Q: The target is an unannotated protein from an Actinomycetota bacterium: MRFGCDGRDAATIYFDLHQRTLRHELYFLPAPEDQARKAELAIWVLQRNHDLYGTRFSMGPEGDIYLTGRLALEHLTVGELDRIIGVLYEVVERWFGAAVKIAYGPRT

The starting nanobody, numbered sequentially along its chain, is: QVQLQESGGGLVQAGGSLRLSCVASGRGLRMPVVVWFRQAPGKERKFVAAIKIGFTTYAESVKGRFTISRDNAKNTVHLQMNSLKPEDTAVYYCHSVLSGPNRNYWGKGTQVTVSS

The two are predicted to dock like this:
């Protein structure tokens, strides 16, 4: 079962209810067309994941970047949902600009 | 059919302004992220501006002159282009994922021509 939580400016955070977990998903950035850039972006988001807490960058089958994670249902509270939503917005605020520059910016 | 459509291009003198729009065709479709690109003849498609939530970012060549914004009521993203220069001449494309199908789409492009 999937339901959306609409945020600011058309940003929808999806929650997928599974048997024992709640999965969150936020679309982050379209894949660049250039394969070298796609690879560079993939490495960069993996490096960001090293220090992320409560969510991680994921790459979909076509190379688009998402923020995803899972929470055990036995730990689910309104406070935990609020924390997840807050972390997702904080990651976007901190990293969206840098990710765009890697994906689409001028080459060095 | 689901599409992204750009509009607002045209011919303008250097120093002038244009306002581009990007609209998703289809009921209930949302554009959680929109990226504008431009392509001059014989050149690679280049990044111009992006918007996600309330966060925006710009290519250095357009920073301070172009403003990207979102009108959620009309499900539309705009690119306001001020102080236009001949080097801004290009076909401008919007690129987004559409909610629901969760697939990315390109618009067909709108021509912007800036004369000296």
């Amino acid at each position: 079962m999937r339901f959306g939580c609409d945020g600011r400016d058309a940003a929808t955070i999806y929650f997928d209810l599974h048997q024992r977990t709640l999965r969150h998903e936020l679309y982050f950035l379209p894949a660049p067309e250039d394969q070298a850039r796609k690879a560079e972006l993939a490495i960069w988001v993996l490096q960001r994941n090293h220090d992320l807490y409560g969510t991680r960058f994921s790459m979909g089958p076509e190379g688009d970047i998402y923020l995803t994670g899972r929470l055990a249902l036995e730990h689910l509270t309104v406070g935990e949902l609020d924390r997840i939503i807050g972390v997702l917005y904080e990651v976007v605020e901190r990293w969206f600009g840098a990710a765009v520059k890697i994906a689409y910016g001028p080459r060095t | 059919q689901v599409q992204l459509q750009e509009s607002g291009g045209g011919l303008v003198q250097a120093g002038g302004s244009l306002r581009l729009s990007c609209v998703a065709s289809g009921r209930g479709l949302r554009m959680p992220v929109v990226v504008w690109f431009r392509q001059a003849p014989g050149k690679e498609r280049k990044f111009v501006a992006a918007i996600k939530i309330g966060f925006t970012t710009y290519a250095e060549s357009v920073k301070g002159r172009f403003t990207i914004s979102r009108d959620n009521a009309k499900n539309t993203v705009h690119l306001q282009m001020n102080s236009l220069k001949p080097e801004d001449t290009a076909v401008y494309y919007c690129h987004s994922v559409l909610s629901g199908p969760n697939r990315n789409y390109w618009g067909k492009g709108t021509q912007v021509t800036v004369s000296s």

A: Every structure and outcome here is a prediction, and none rests on measured binding.

Q: What does R103K do in the binder's CDR3?

A: It brings a large predicted loss. Arg103 has no stable contact with the target, yet with lysine the complex cannot be modelled reliably. The swap keeps the positive charge, and the contacts do not explain the result.

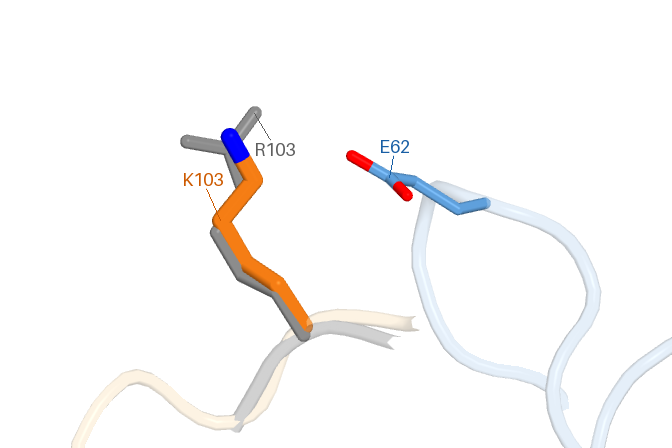
R103K is shown near the target's Glu62, with the old side chain gray, the new one orange and target residues blue. Here and below, any dashes link polar atoms that lie close in one sampled model; a bond that most other predictions lack is treated as absent in the text.

Q: How about T57W/V97W, in CDR2 and CDR3?

A: Computed binding goes down sharply. Thr57 originally rests on the target's helix at Gly97 and Val100, and the binder's Val97 on the target's Tyr27. With two tryptophans, no dependable binding position emerges. Crowding is plausible, though either swap could be responsible.

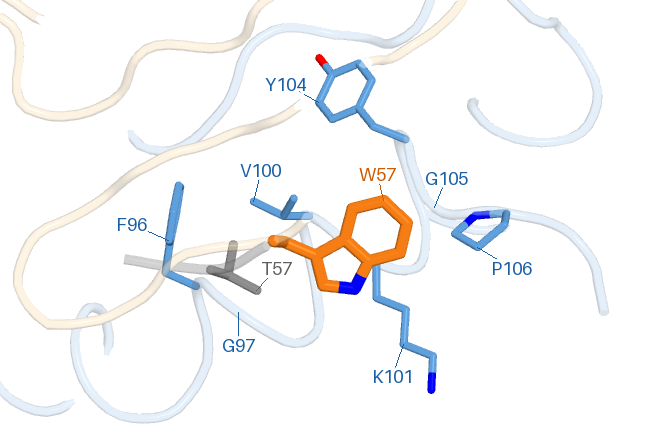
T57W is shown with the target's Phe96, Gly97, Val100 and Lys101.

Q: And M31F/V33Y in CDR1?

A: This design comes out far behind in the prediction. Met31 makes no lasting contact, but Val33 nestles among the target's Tyr27, Pro30 and Phe96. A tyrosine may be too large there, although the new arrangement is too uncertain to say which swap matters.

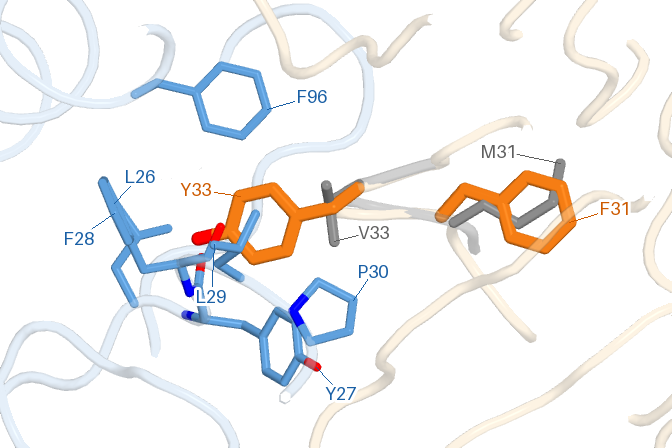
M31F/V33Y is overlaid on the earlier design's pose, beside the target's Tyr27, Pro30 and Phe96.

Q: What happens with I53L in CDR2?

A: It gives a large predicted gain and becomes the current lead. Leucine touches the same target residues as isoleucine: Ala11, Tyr89 and Val92. The partners alone therefore do not explain it. Leucine branches farther from the backbone, which may suit the shape of this hydrophobic patch better.

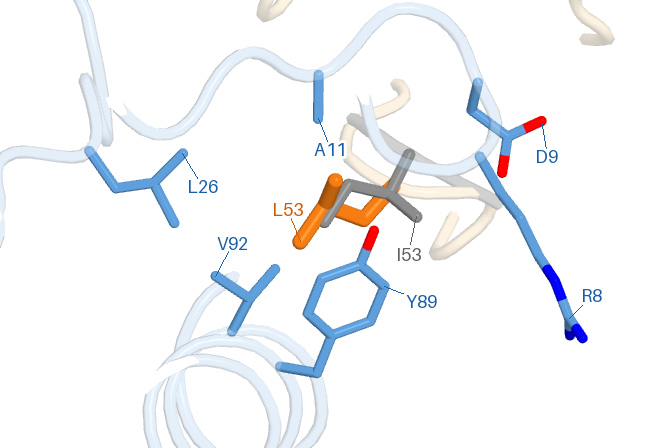
I53L is shown with the target's Ala11, Tyr89 and Val92.

Q: How does G54D/N102E, in CDR2 and CDR3, compare with that lead?

A: The pair is computed to be unfavorable. Gly54's backbone hydrogen-bonds to the target's Asp9, whereas Asp54 brings a like charge close to it, and the binder's Arg70 stops packing there. Glu102 only grazes the target's Tyr66, to which Asn102 makes a hydrogen bond. Repulsion and the missing bonds could both contribute.

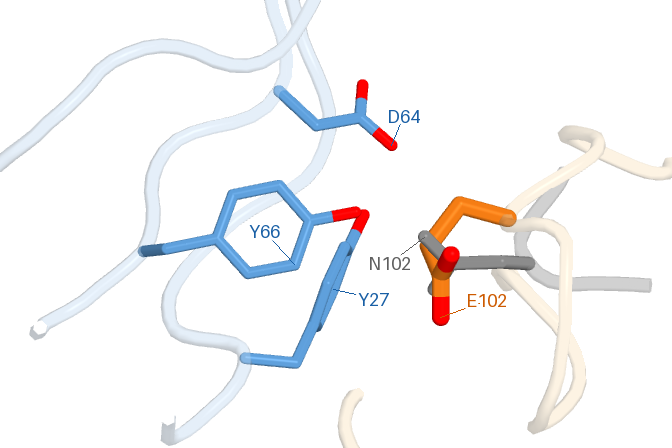
N102E is shown with the target's Tyr27, Asp64 and Tyr66.

Q: What about F55Y in CDR2?

A: Computed binding goes down. Phe55 lies against the target's Val92 and Glu93, while tyrosine keeps only Glu93. The added hydroxyl may shift the ring off the nonpolar valine. New contacts from the binder's Asn102 to the target's Tyr14 and Tyr66 apparently do not compensate.

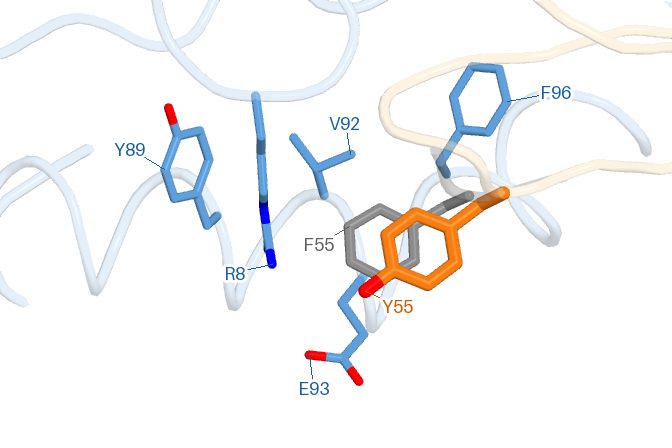
F55Y is shown with the target's Tyr89, Val92 and Glu93.

Q: What comes of N102W/N104Q in CDR3?

A: The design comes out far ahead in the prediction and is now the current lead. Where Asn102 hydrogen-bonds to the target's Tyr66, Trp102 spreads across Tyr14, Tyr27 and Tyr66 and hydrogen-bonds to Glu25. Gln104 keeps Asn104's hydrogen bond to the target's Asp64 and also reaches Pro30. A broad ring should suit those strand tyrosines, but the credit belongs to the pair.

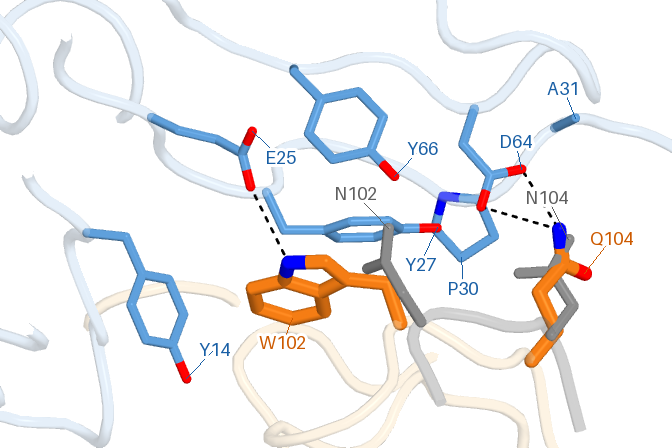
N102W/N104Q is shown with the target's Tyr14, Glu25, Tyr27, Pro30, Asp64 and Tyr66.

Q: Where does F55D/Y58S, both in CDR2, land?

A: It is predicted to be very harmful. Asp55 gives up the phenylalanine's contact with the target's Val92 and puts a negative charge beside Glu93. Ser58 loses the tyrosine's faint touch on the target's Lys101. The binder's Lys52 also leaves the target's Leu26, and Trp102 loses its hydrogen bond. Position 55 looks the likelier cause, though it is not isolated here.

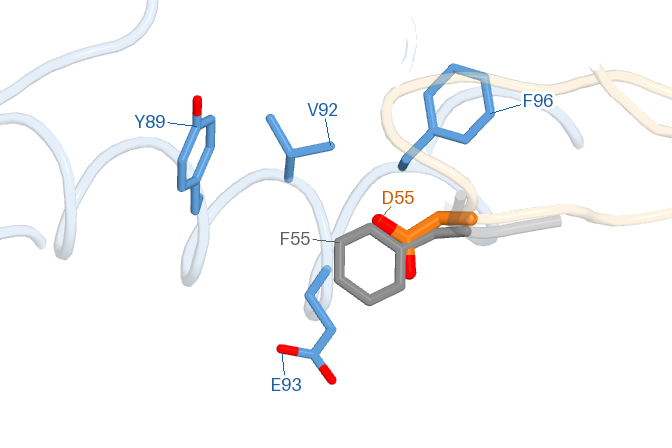
F55D is shown with the target's Val92, Glu93 and Phe96.

Q: And I51T/L53I in the same loop?

A: The predicted loss is large. Position 51 only brushes the target's Phe96 with either side chain. Ile53, however, leaves the leucine's patch of Ala11, Tyr89 and Val92 and merely skims the target's Arg8 and Asp9. The same Lys52 and Trp102 contacts disappear too. This fits the earlier preference for leucine, although Thr51 may contribute.

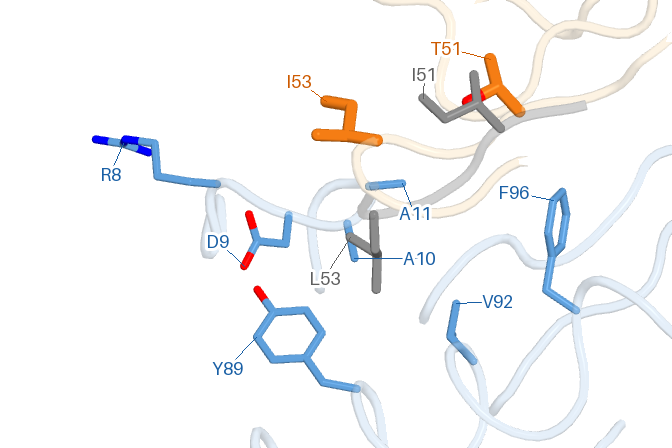
I51T/L53I is shown with the target's Arg8, Asp9, Ala11, Tyr89, Val92 and Phe96.

Q: What does V97R/W102L do in CDR3?

A: It comes out behind in the prediction. Arg97 retains the valine's contact with the target's Tyr27, adding salt bridges to Glu62 and Asp64 and a hydrogen bond to Tyr66. Leu102 keeps no stable hold on the tryptophan's partners. The new polar links may not repay that lost aromatic packing.

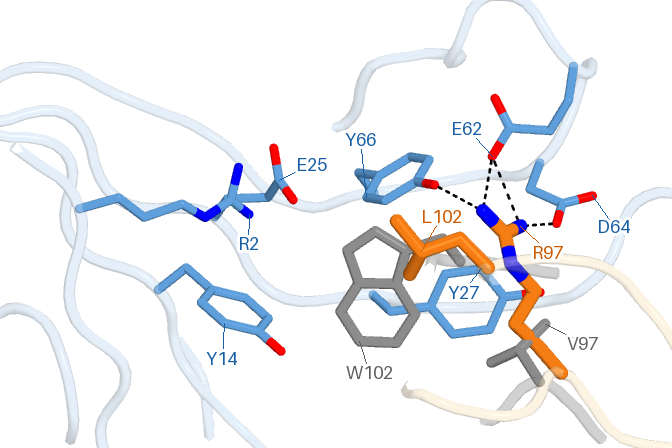
V97R/W102L is shown with the target's Tyr14, Tyr27, Glu62, Asp64 and Tyr66.

Q: What about Y58W/W102L?

A: This is computed to be strongly unfavorable. Trp58 turns a glancing contact with the target's Lys101 into a backbone hydrogen bond. Leu102 touches the target's Tyr66 but gives up Tyr14, Tyr27 and Glu25, and the binder's Lys52 comes off Leu26. Both leucine designs cover less of the tyrosine cluster, suggesting that ring area matters, though neither tests it alone.

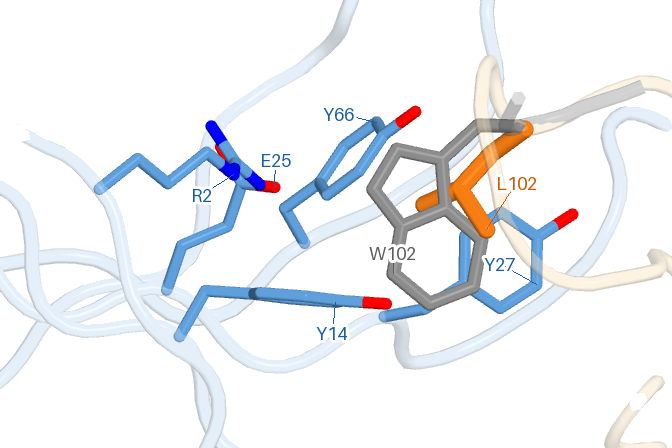
W102L is shown with the target's Tyr14, Glu25, Tyr27 and Tyr66.

Q: How does A50F/T57L fare in CDR2?

A: Computed binding drops steeply. In the current lead, Ala50 sits against the target's Phe96 and Val100, and Thr57 against Gly97 and Val100. With both enlarged, the binder has no trustworthy placement. There may be little spare room along this helix, even for hydrophobic groups.

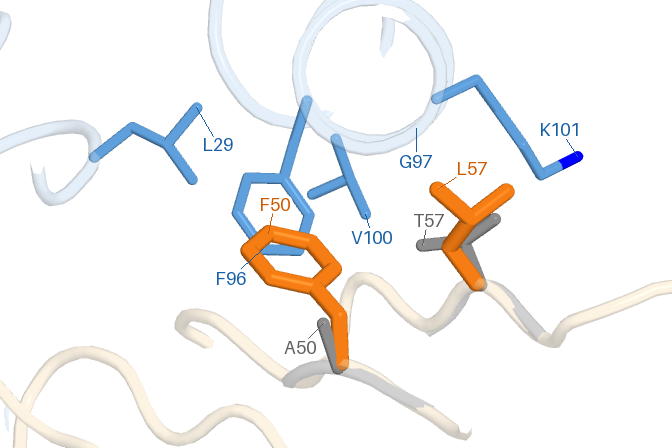
A50F/T57L is overlaid on the earlier design's pose, beside the target's Phe96, Gly97 and Val100.

Q: And A50V/L53I?

A: The pair brings a large predicted loss. Val50 keeps the alanine's partners, but Ile53 again leaves its hydrophobic patch, only grazing the target's Arg8. The binder's Val33, Lys52 and Thr57 lose the target's Phe96, Leu26 and Gly97, respectively. Additions elsewhere, including a salt bridge from the binder's Arg103 to Glu62, seem insufficient to offset this.

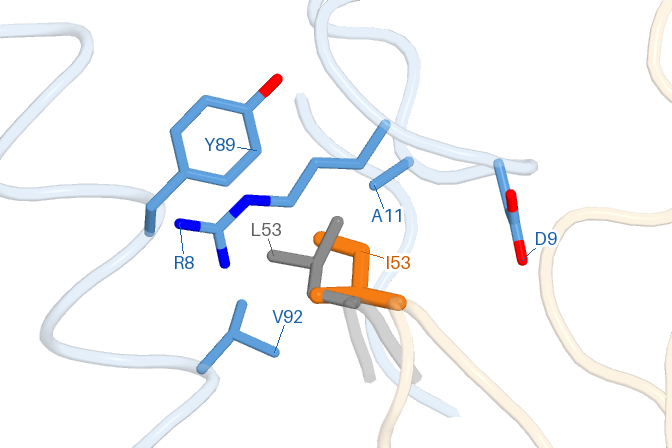
L53I is shown with the target's Arg8, Ala11, Tyr89 and Val92.

Q: What is the effect of R30S/G100S, in CDR1 and CDR3?

A: It is predicted to be helpful, and becomes the current lead. Ser30 trades the arginine's salt bridge with the target's Asp6 for light touches on Ala10 and Thr12. Where Gly100 has no lasting contact, Ser100 hydrogen-bonds to the target's Arg2 and rests on Tyr14. The binder's Gln104 gains a hydrogen bond to the backbone of the target's Ala31, while Trp102 loses its bond to Glu25. The new contacts may outweigh the old, but the swaps cannot be judged separately.

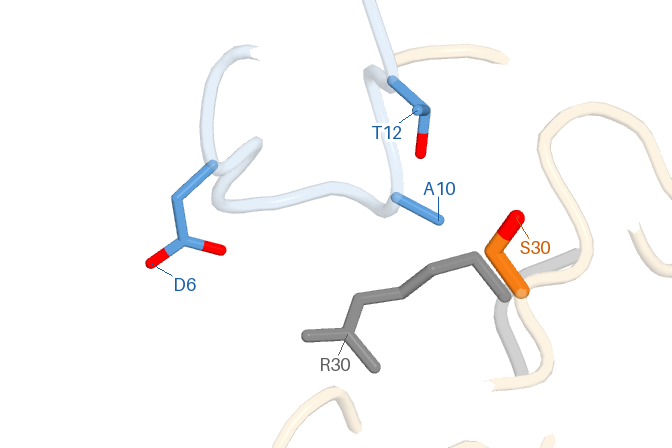
R30S is shown with the target's Asp6, Ala10 and Thr12.

Q: What about P32W/S100E, in those same loops?

A: Computed binding goes down a long way. Trp32 exchanges the proline's contact with the target's Tyr27 for Ala11, Thr12 and Tyr14. Glu100 forms a salt bridge with the target's Arg2 but leaves Tyr14, and Gln104 loses its bond to Ala31. Replacing the rigid proline may unsettle CDR1, though the glutamate could also be costly.

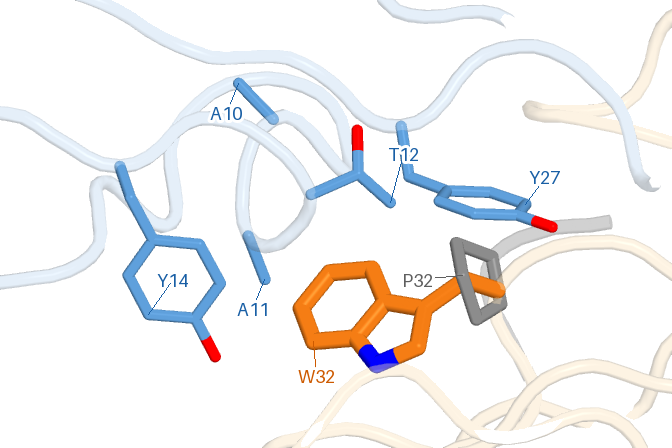
P32W is shown with the target's Ala11, Thr12, Tyr14 and Tyr27.

Q: And P32V/T57D?

A: It is predicted to be very harmful. Val32 still meets the target's Tyr27. Asp57 keeps the target's Gly97 and gains a salt bridge to Lys101, but lets go of Val100. The binder's Ser100 and Gln104 lose their hydrogen bonds to Arg2 and Ala31. Either a looser CDR1 or a charge beside the nonpolar helix face could explain it.

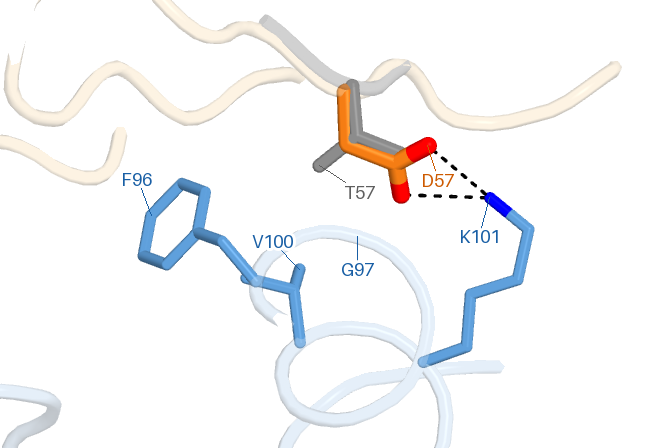
T57D is shown with the target's Gly97, Val100 and Lys101.

Q: Which design is best overall?

A: The one carrying R30S/I53L/G100S/N102W/N104Q, which has a confidently modelled interface and comes out far ahead of the start in the prediction: QVQLQESGGGLVQAGGSLRLSCVASGRGLSMPVVVWFRQAPGKERKFVAAIKLGFTTYAESVKGRFTISRDNAKNTVHLQMNSLKPEDTAVYYCHSVLSSPWRQYWGKGTQVTVSS

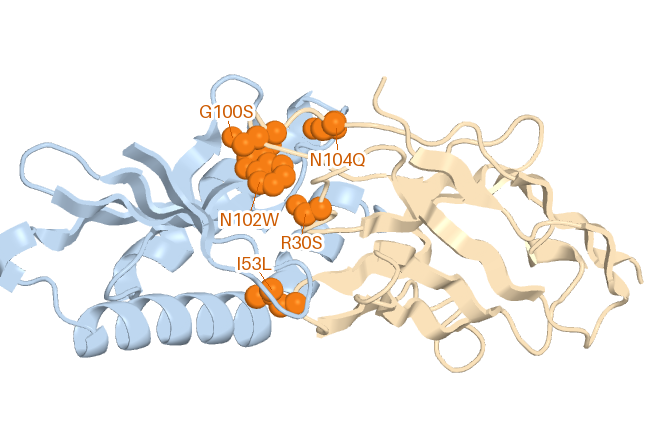
The whole final complex shows the target in pale blue, the binder in pale orange and the changed side chains as orange spheres.

Q: What does this target want from a binder?

A: The predictions favor a close, largely nonpolar fit along its helix. That means leucine at binder position 53 against the target's Ala11, Tyr89 and Val92, phenylalanine at 55, and compact Val33, Ala50 and Thr57 near the target's Phe96 and Val100. The binder's Val35, Phe37 and Phe47 cover the target's Tyr104, and Lys52 bonds to the backbone of Tyr27, though these positions go untested.

Across the target's strands, they favor tryptophan at binder position 102 on the tyrosine cluster, paired with glutamine at 104 reaching the target's Asp64 and Ala31. Serines at 30 and 100 are favored together, and Pro32 and Arg103 appear worth keeping.

The predictions discourage isoleucine at 53, tyrosine at 55, extra bulk at the snug positions, and acidic groups beside the target's Asp9 or Glu93, although the last two lessons come from paired swaps. They also argue against giving up packing for a salt bridge, since every design that makes that trade is computed to fall behind.